Engineer: A proline in a loop of the target, a YrhB domain-containing protein from Spirosoma, sits against the strands of a 64-residue minibinder.

The target sequence is: MKTAVLYAFLIITCQSVKKHPTSKMTQQEARTIALEYMKTLDLDKPGEHFVIIDSKIIEKSYAWVFPITTEMHNKTGDIKYAVPGVGPIIVDRQHRTAHIAPTSVPIETYLKYYEDQLKKP

The starting binder is: QSEPTYRFTPYKDLDGRKIVAALFIYDDGTADWVDFPVDPSATYDEVEEIVRALFEERLARRRQ

The two are predicted to dock like this:
């Protein structure tokens, strides 16, 4: 059995190299990154489970943008379920990193700033 | 819903400034969303005192 098992010992490093795609990142791949990032934020509280707002996802050549809110707010539109200060999740298509955008500026203003920062050495 | 209420979330922006995002919900179902900077050394309780004072001011104005 000349299995691929012997290649498995480098899977972690090979996967890191293979997982360095550029602007070809799909929405589904970016969504997976965003959801994993959301877990690290520890946002969920009893009755406040956070979800992506599918209808407001934005695609840019440099990033995917996933606005989030509570499940109840997303389902009902009722402002009492909204949580302030939880901005959209930005997934960088080249670096495959995620961060949360501030709520203090319009998202398109922030995205222009973010794109400009990517061009700096 | 009949009782006015507020929520707030302190966070740091990309410049390292401490920002408070507040949501003021009024008894008629309308709401205000307000983000403002605060002193980075402000404690959670100090931030809440600022938010509550702003909320009370808005409630007082709406009674006019």
């Amino acid at each position: 059995m000349k299995t691929a098992v012997l290649y498995a010992f480098l899977i972690i490093t090979c996967q890191s190299v293979k997982k360095h795609p550029t602007s070809k990142m799909t929405q589904q791949e970016a969504r997976t990154i965003a959801l994993e990032y959301m877990k690290t934020l520890d946002l969920d509280k009893p009755g406040e489970h956070f979800v992506i707002i599918d209808s407001k996802i934005i695609e840019k050549s440099y990033a995917w943008v996933f606005p989030i809110t509570t499940e109840m707010h997303n389902k009902t539109g009722d402002i009492k379920y909204a949580v302030p200060g939880v901005g959209p999740i930005i997934v960088d298509r080249q670096h495959r990193t995620a961060h949360i955008a501030p709520t203090s500026v319009p998202i398109e203003t922030y995205l222009k700033y973010y794109e400009d920062q990517l061009k700096k050495p | 819903q009949s009782e006015p209420t507020y929520r707030f979330t302190p966070y740091k922006d990309l410049d390292g400034r401490k920002i408070v995002a507040a949501l003021f919900i009024y008894d008629d179902g309308t709401a205000d969303w307000v983000d403002f900077p605060v002193d980075p050394s402000a404690t959670y309780d100090e931030v809440e005192e600022i938010v509550r004072a702003l909320f009370e001011e808005r409630l007082a104005r709406r009674r006019q």

What surrounds that proline?

Analyst: That is target P84, and binder R7, A21, L23 and W33 gather around it while T9 hydrogen-bonds to its backbone. To one side, binder I25 meets target I79 and K80. To the other, binder Y11 and D35 engage the target's T103 loop. All structures and binding effects here are computed estimates that still need experimental confirmation.

Engineer: Could A22F with D35N boost the binder's predicted affinity for the target?

Analyst: No, the pair is predicted to reduce binding sharply. Binder A22, on strand 2, only grazes target P84, while D35, on strand 3, hydrogen-bonds to target T103 and rests against S104. The variant has no reliable placement, so the added bulk and the lost charge cannot be told apart as causes.

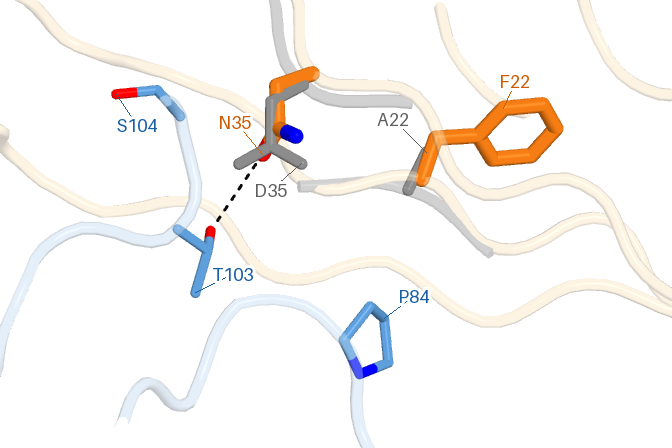
A22F and D35N near target P84, T103 and S104, with old side chains gray, new ones orange and target residues blue. These views use one predicted model apiece and draw its polar contacts as dashes; the text follows the consensus of the predictions, so the two can differ.

Engineer: Does R7I leave binding intact?

Analyst: No, it is expected to impair binding severely. From strand 1, binder R7 forms a salt bridge with target E48, hydrogen-bonds to the A82 backbone and leans on P84. Isoleucine can supply neither polar interaction, which may be why no dependable complex emerges.

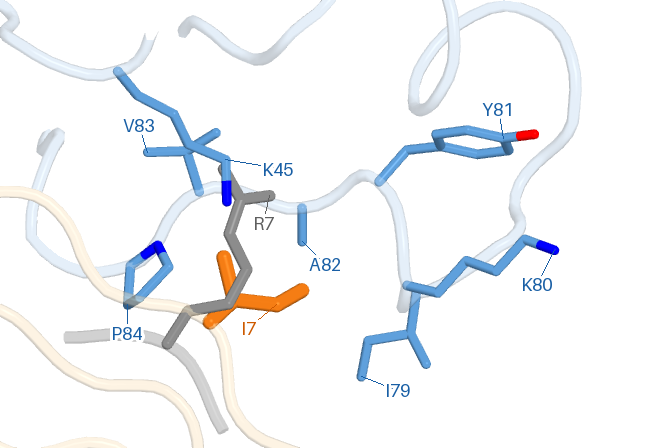
R7I beside target K45, A82, V83 and P84.

Engineer: Is this binder improved by L14M with I25T?

Analyst: It appears not; predicted binding worsens. Binder L14 lies in a loop against target Y110, and I25, on strand 2, covers target I79 and K80. Threonine offers less nonpolar surface than isoleucine, but the new arrangement is uncertain, and this step cannot assign blame to either change.

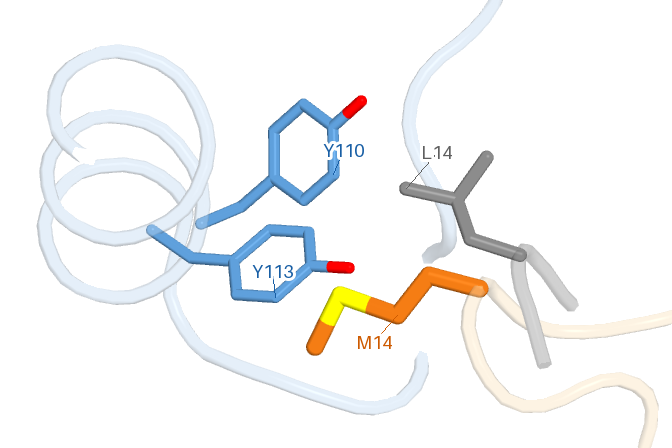
L14M beside target Y110 and Y113.

Engineer: Would the binder be expected to bind better or worse after Y11E and T30E?

Analyst: Better, by prediction, and both enter the running best. On strand 1, binder E11 keeps the tyrosine's hydrogen bonds to target T103, side chain and backbone, but gives up the G85 contact and the S104 backbone bond. Binder position 30, on strand 3, has no lasting contact before or after. Elsewhere, binder R7 picks up target V83, and D35 loses its bond to T103. These contacts do not clearly explain the gain or show which change earns it.

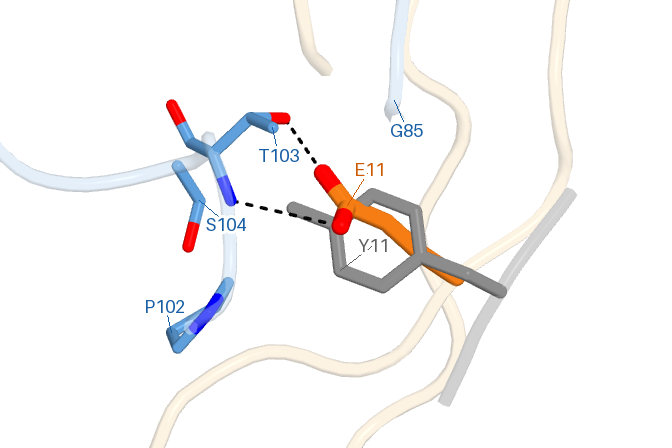
Y11E among target G85, P102, T103 and S104.

Engineer: Is the E11I variant expected to bind less well than the running best?

Analyst: Yes, weaker binding is predicted. The hydrogen bonds to target T103 disappear, and isoleucine merely brushes G85 and T103. A loop presenting backbone groups and a hydroxyl probably needs a partner that can hydrogen-bond to it, as both glutamate and tyrosine do here.

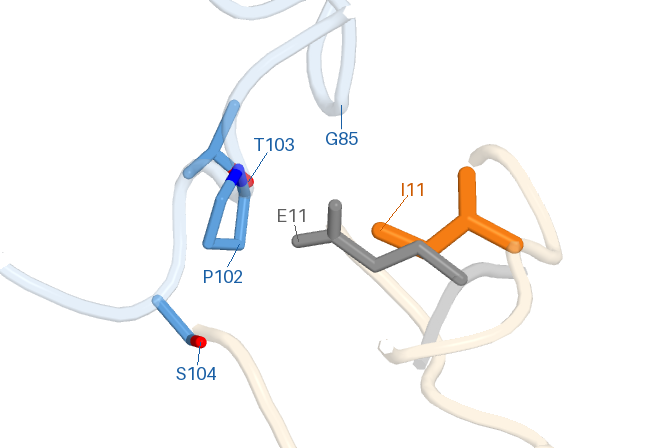
E11I facing target G85, P102, T103 and S104.

Engineer: Real talk, is L23F with D35P bad news for binding?

Analyst: Yes, modelled binding suffers greatly, and no clear docking remains. Binder L23, on strand 2, nestles among target I79, A82 and P84, and D35 lies against target S104. Phenylalanine may crowd the leucine's space, while proline lacks the backbone NH used in strand pairing. Either could be responsible.

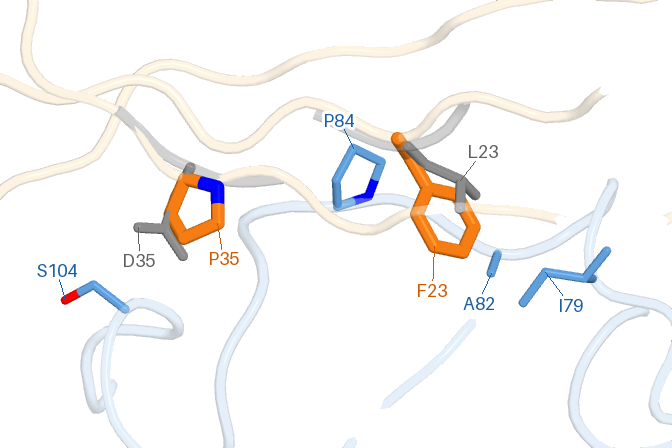
L23F and D35P, laid onto the earlier design's pose, with target I79, A82, P84 and S104.

Engineer: Could T9G strengthen the modelled hold on the target?

Analyst: No, a large drop in binding is predicted. Binder T9, on strand 1, hydrogen-bonds to the backbone of target P84 and touches G85. With glycine, the binder cannot be placed with confidence. Glycine removes the side chain and tends to loosen strands, and both effects plausibly matter so close to the proline.

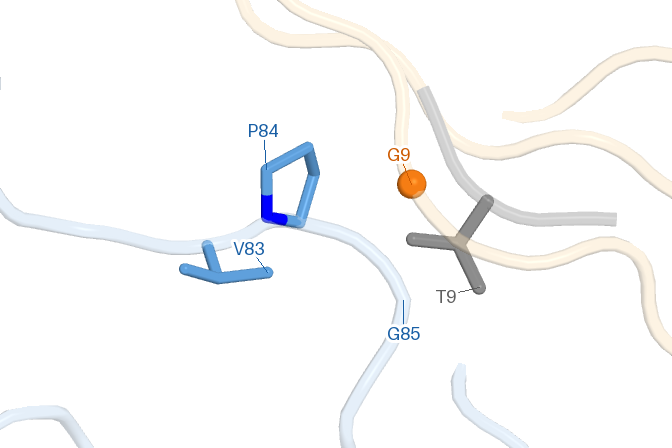
T9G next to target V83, P84 and G85.

Engineer: Do A21R and L23I leave binding intact?

Analyst: No, they badly impair computed binding and leave the bound geometry unresolved. Binder A21, on strand 2, sets just a methyl group against target P84, so a long, charged arginine may not fit. Isoleucine at 23 branches nearer the backbone than leucine and could also spoil the fit with target I79, A82 and P84.

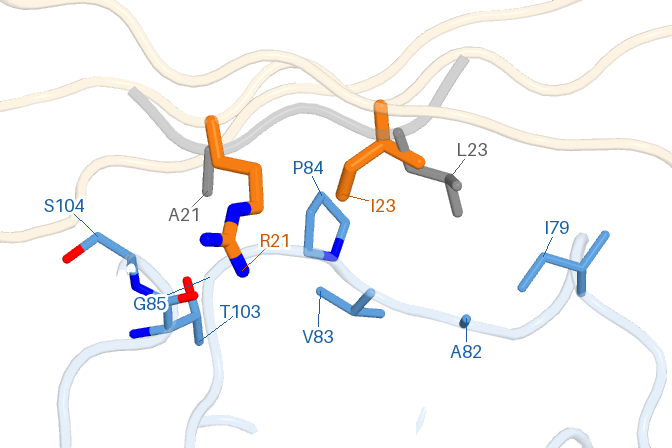
A21R and L23I, laid onto the earlier design's pose, near target I79, A82, P84 and T103.

Engineer: Is the binder improved by F8L with A21Y?

Analyst: It appears not; predicted binding is much worse, with no trustworthy complex. Binder F8, on strand 1, only skims target P84, whereas A21 sits directly against it. Another large residue at 21 suggests crowding, although losing the phenylalanine might disturb the binder's own fold.

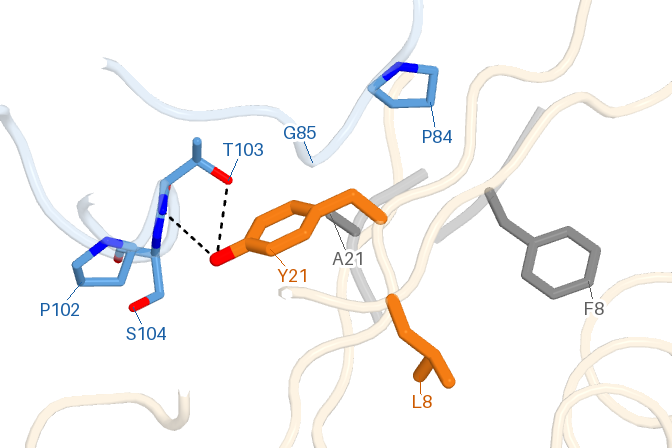
F8L and A21Y with target P84, G85 and T103.

Engineer: Would computed binding be better or worse after L23M and A31E?

Analyst: Far worse, the prediction says, and the new contacts are uncertain. Binder A31, on strand 3, shares target I79 with L23. Glutamate would bring a charge to that nonpolar contact, and flexible methionine may fill the leucine's place less snugly. Their effects are not separated.

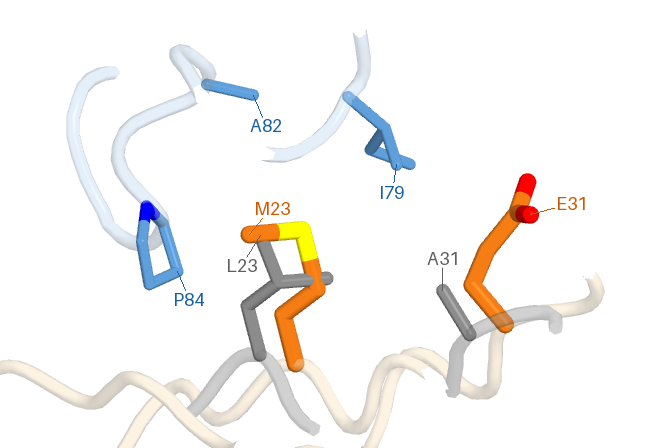
L23M and A31E against target I79, A82 and P84.

Engineer: Is K12I with L23Q expected to give weaker binding than the running best?

Analyst: Yes, much weaker binding is predicted, without a settled position on the target. Binder K12, on strand 1, has only a glancing contact with target P102. Glutamine at 23 would put a polar amide among target I79, A82 and P84. Every replacement of L23 so far fares badly, which points to a preference for leucine, though each comes with another change.

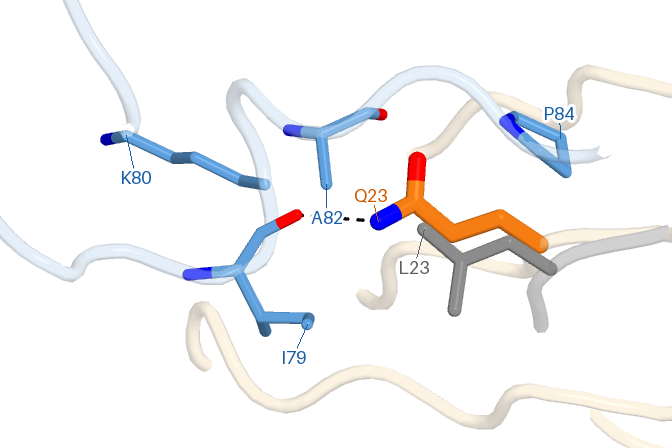
L23Q among target I79, K80, A82 and P84.

Engineer: Real talk, is L14M on its own bad news?

Analyst: No, good news: predicted binding rises, and M14 joins the running best. Leucine here contacts target P102, V105, Y110 and Y113, while methionine keeps to Y110 and Y113. Broader contact therefore isn't the explanation; perhaps the flexible, sulfur-bearing chain suits the aromatic rings. This casts suspicion on I25T in the earlier pairing, although the binder then lacked E11 and E30.

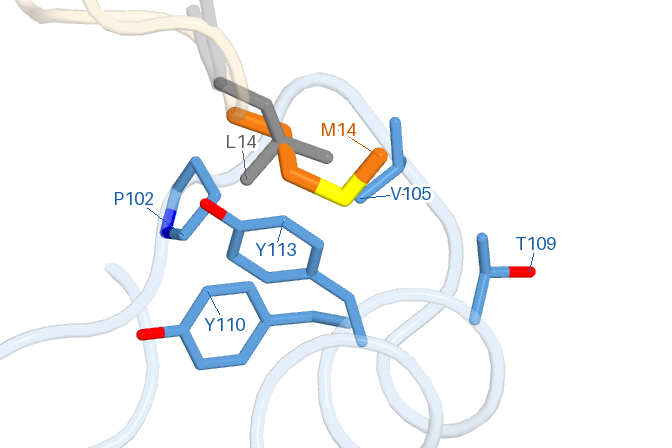
L14M with target P102, V105, Y110 and Y113.

Engineer: Could S2Q with D13Y boost predicted affinity?

Analyst: No, computed binding falls steeply. Binder position 2, in a loop, has no stable target contact either way. On strand 1, D13 hardly reaches target P102 and S104, whereas tyrosine presses on P102 and hydrogen-bonds to S104. Binder E11 also gains target G85. But M14 loses target Y110 and Y113, so the new contacts may come at the cost of more valuable ones.

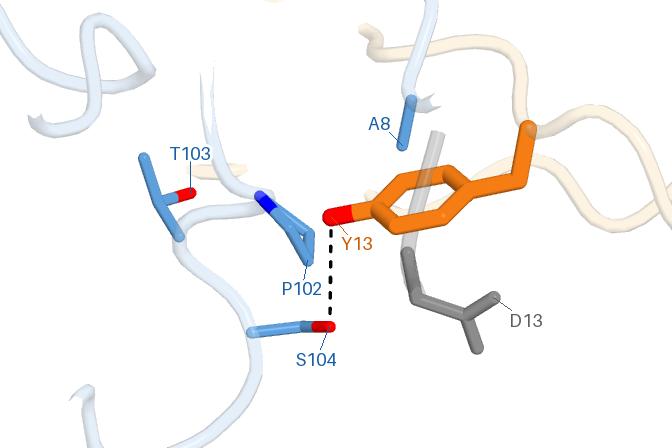
D13Y, with the old binder laid onto the new pose, near target P102, T103 and S104.

Engineer: Do D13L and I25Q leave binding intact?

Analyst: No, they are predicted to impair it heavily. Binder L13 gains target P102 and V105, and Q25 trades packing against target I79 and K80 for a bond to the K80 backbone. Binder E11 adds contacts with target P102 and S104. However, binder A21 leaves P84, L23 leaves I79, and R7 loses its A82 bond while nearing the target's positive K45. The damage around the proline seems to outweigh the gains.

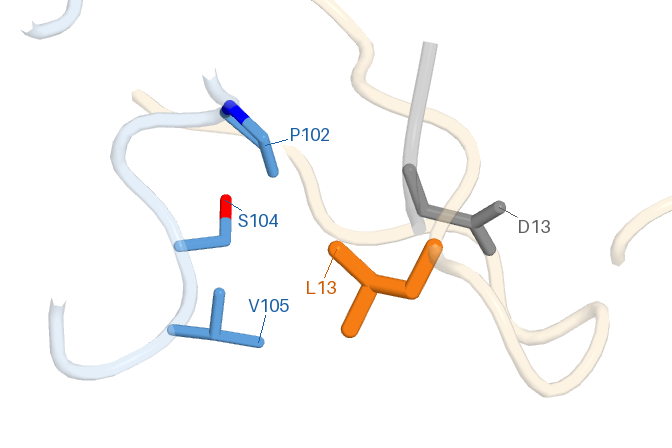
D13L beside target P102, S104 and V105.

Engineer: Is this binder improved by D35F?

Analyst: It appears not; predicted binding stays about level, so the running best keeps D35. The aspartate now makes only faint contact with target S104, while phenylalanine lies against both T103 and S104. There seems to be room for a ring, but the added contact brings no evident benefit alone.

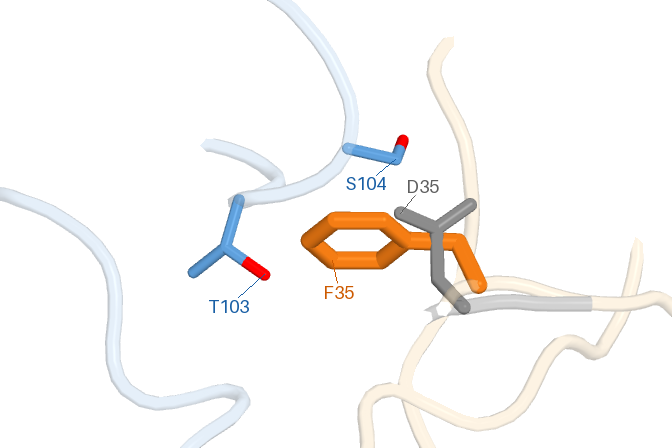
D35F against target T103 and S104.

Engineer: Would it be expected to bind better or worse with T9N and D35F together?

Analyst: Better, as modelled, and both are carried forward. Binder N9 keeps the bond to the target's P84 backbone but drops the G85 contact, and F35 again covers target T103 and S104. Binder E11 gains target P102 and a bond to the S104 backbone, while R7 loses its A82 bond and approaches target K45. Since D35F alone is neutral, T9N appears to make the difference, at least alongside F35, perhaps by letting E11 settle closer to the loop.

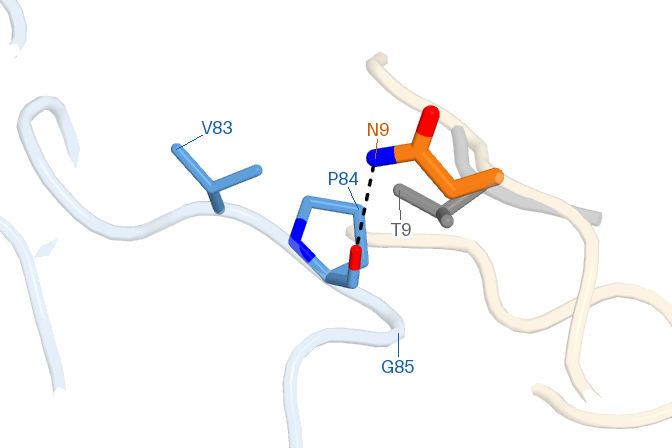
T9N beside target V83, P84 and G85.

Engineer: Is the variant with M14F and V20A predicted to bind less well than the running best?

Analyst: Yes, weaker binding is expected. Binder M14 now touches target V105, Y110 and Y113; phenylalanine keeps those and adds T109. Binder position 20, on strand 2, makes no persistent contact in either form. The contacts don't explain the loss. The rigid ring may fit less comfortably, or alanine may support the strand less well.

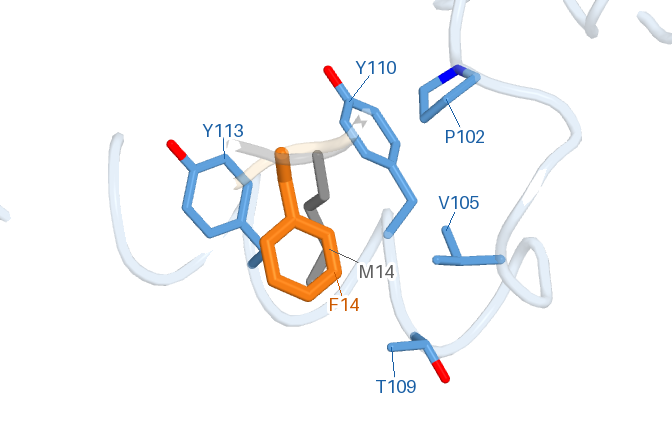
M14F among target V105, T109, Y110 and Y113.

Engineer: Real talk, are F8W and E11N bad news for binding?

Analyst: Yes, binding is expected to suffer. Binder position 8 still only grazes target P84. Asparagine at 11 engages target G85 through packing and a backbone hydrogen bond, giving up the glutamate's contacts with P102, T103 and S104. The shorter, neutral side chain probably cannot sustain that network, which agrees with E11I, though the tryptophan may contribute.

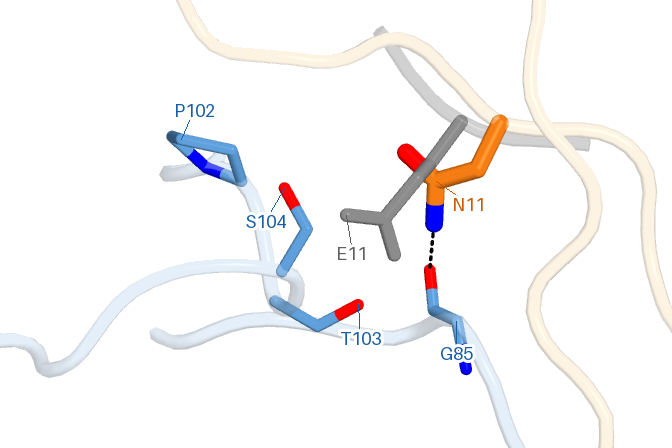
E11N with target G85, P102, T103 and S104.

Engineer: Which design comes out best overall?

Analyst: The one carrying T9N, Y11E, L14M, T30E and D35F. It is predicted to bind far better than the start, with a confidently modelled interface.

Its sequence is: QSEPTYRFNPEKDMDGRKIVAALFIYDDGEADWVFFPVDPSATYDEVEEIVRALFEERLARRRQ

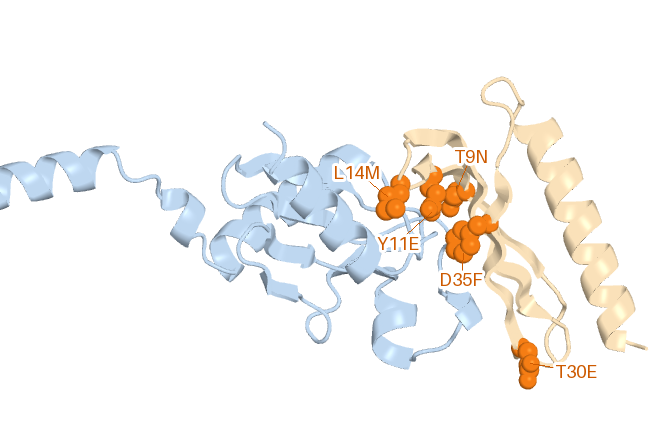
The whole final complex, with the target pale blue, the binder pale orange and side chains that differ from the start as orange spheres.

Engineer: So what does this target want from a binder?

Analyst: The predictions favor a close nonpolar fit around target I79, A82 and P84: small alanines at binder positions 21 and 31, leucine at 23 and isoleucine at 25, alongside W33, which is never varied. Those preferences are inferred from paired changes. Single changes support the polar anchors: arginine at 7 for target E48, a hydrogen-bonding residue such as asparagine at 9 for the P84 backbone, and glutamate at 11 for T103 and S104. Methionine at 14 is favored against target Y110 and Y113, and phenylalanine is accommodated at 35.

They argue against glycine at 9, isoleucine at 7 or 11, and bulk or polarity in the nonpolar patch. Larger nonpolar or aromatic residues at 13 also look risky, because both such variants gain contacts there while losing established ones at the target's proline or tyrosines.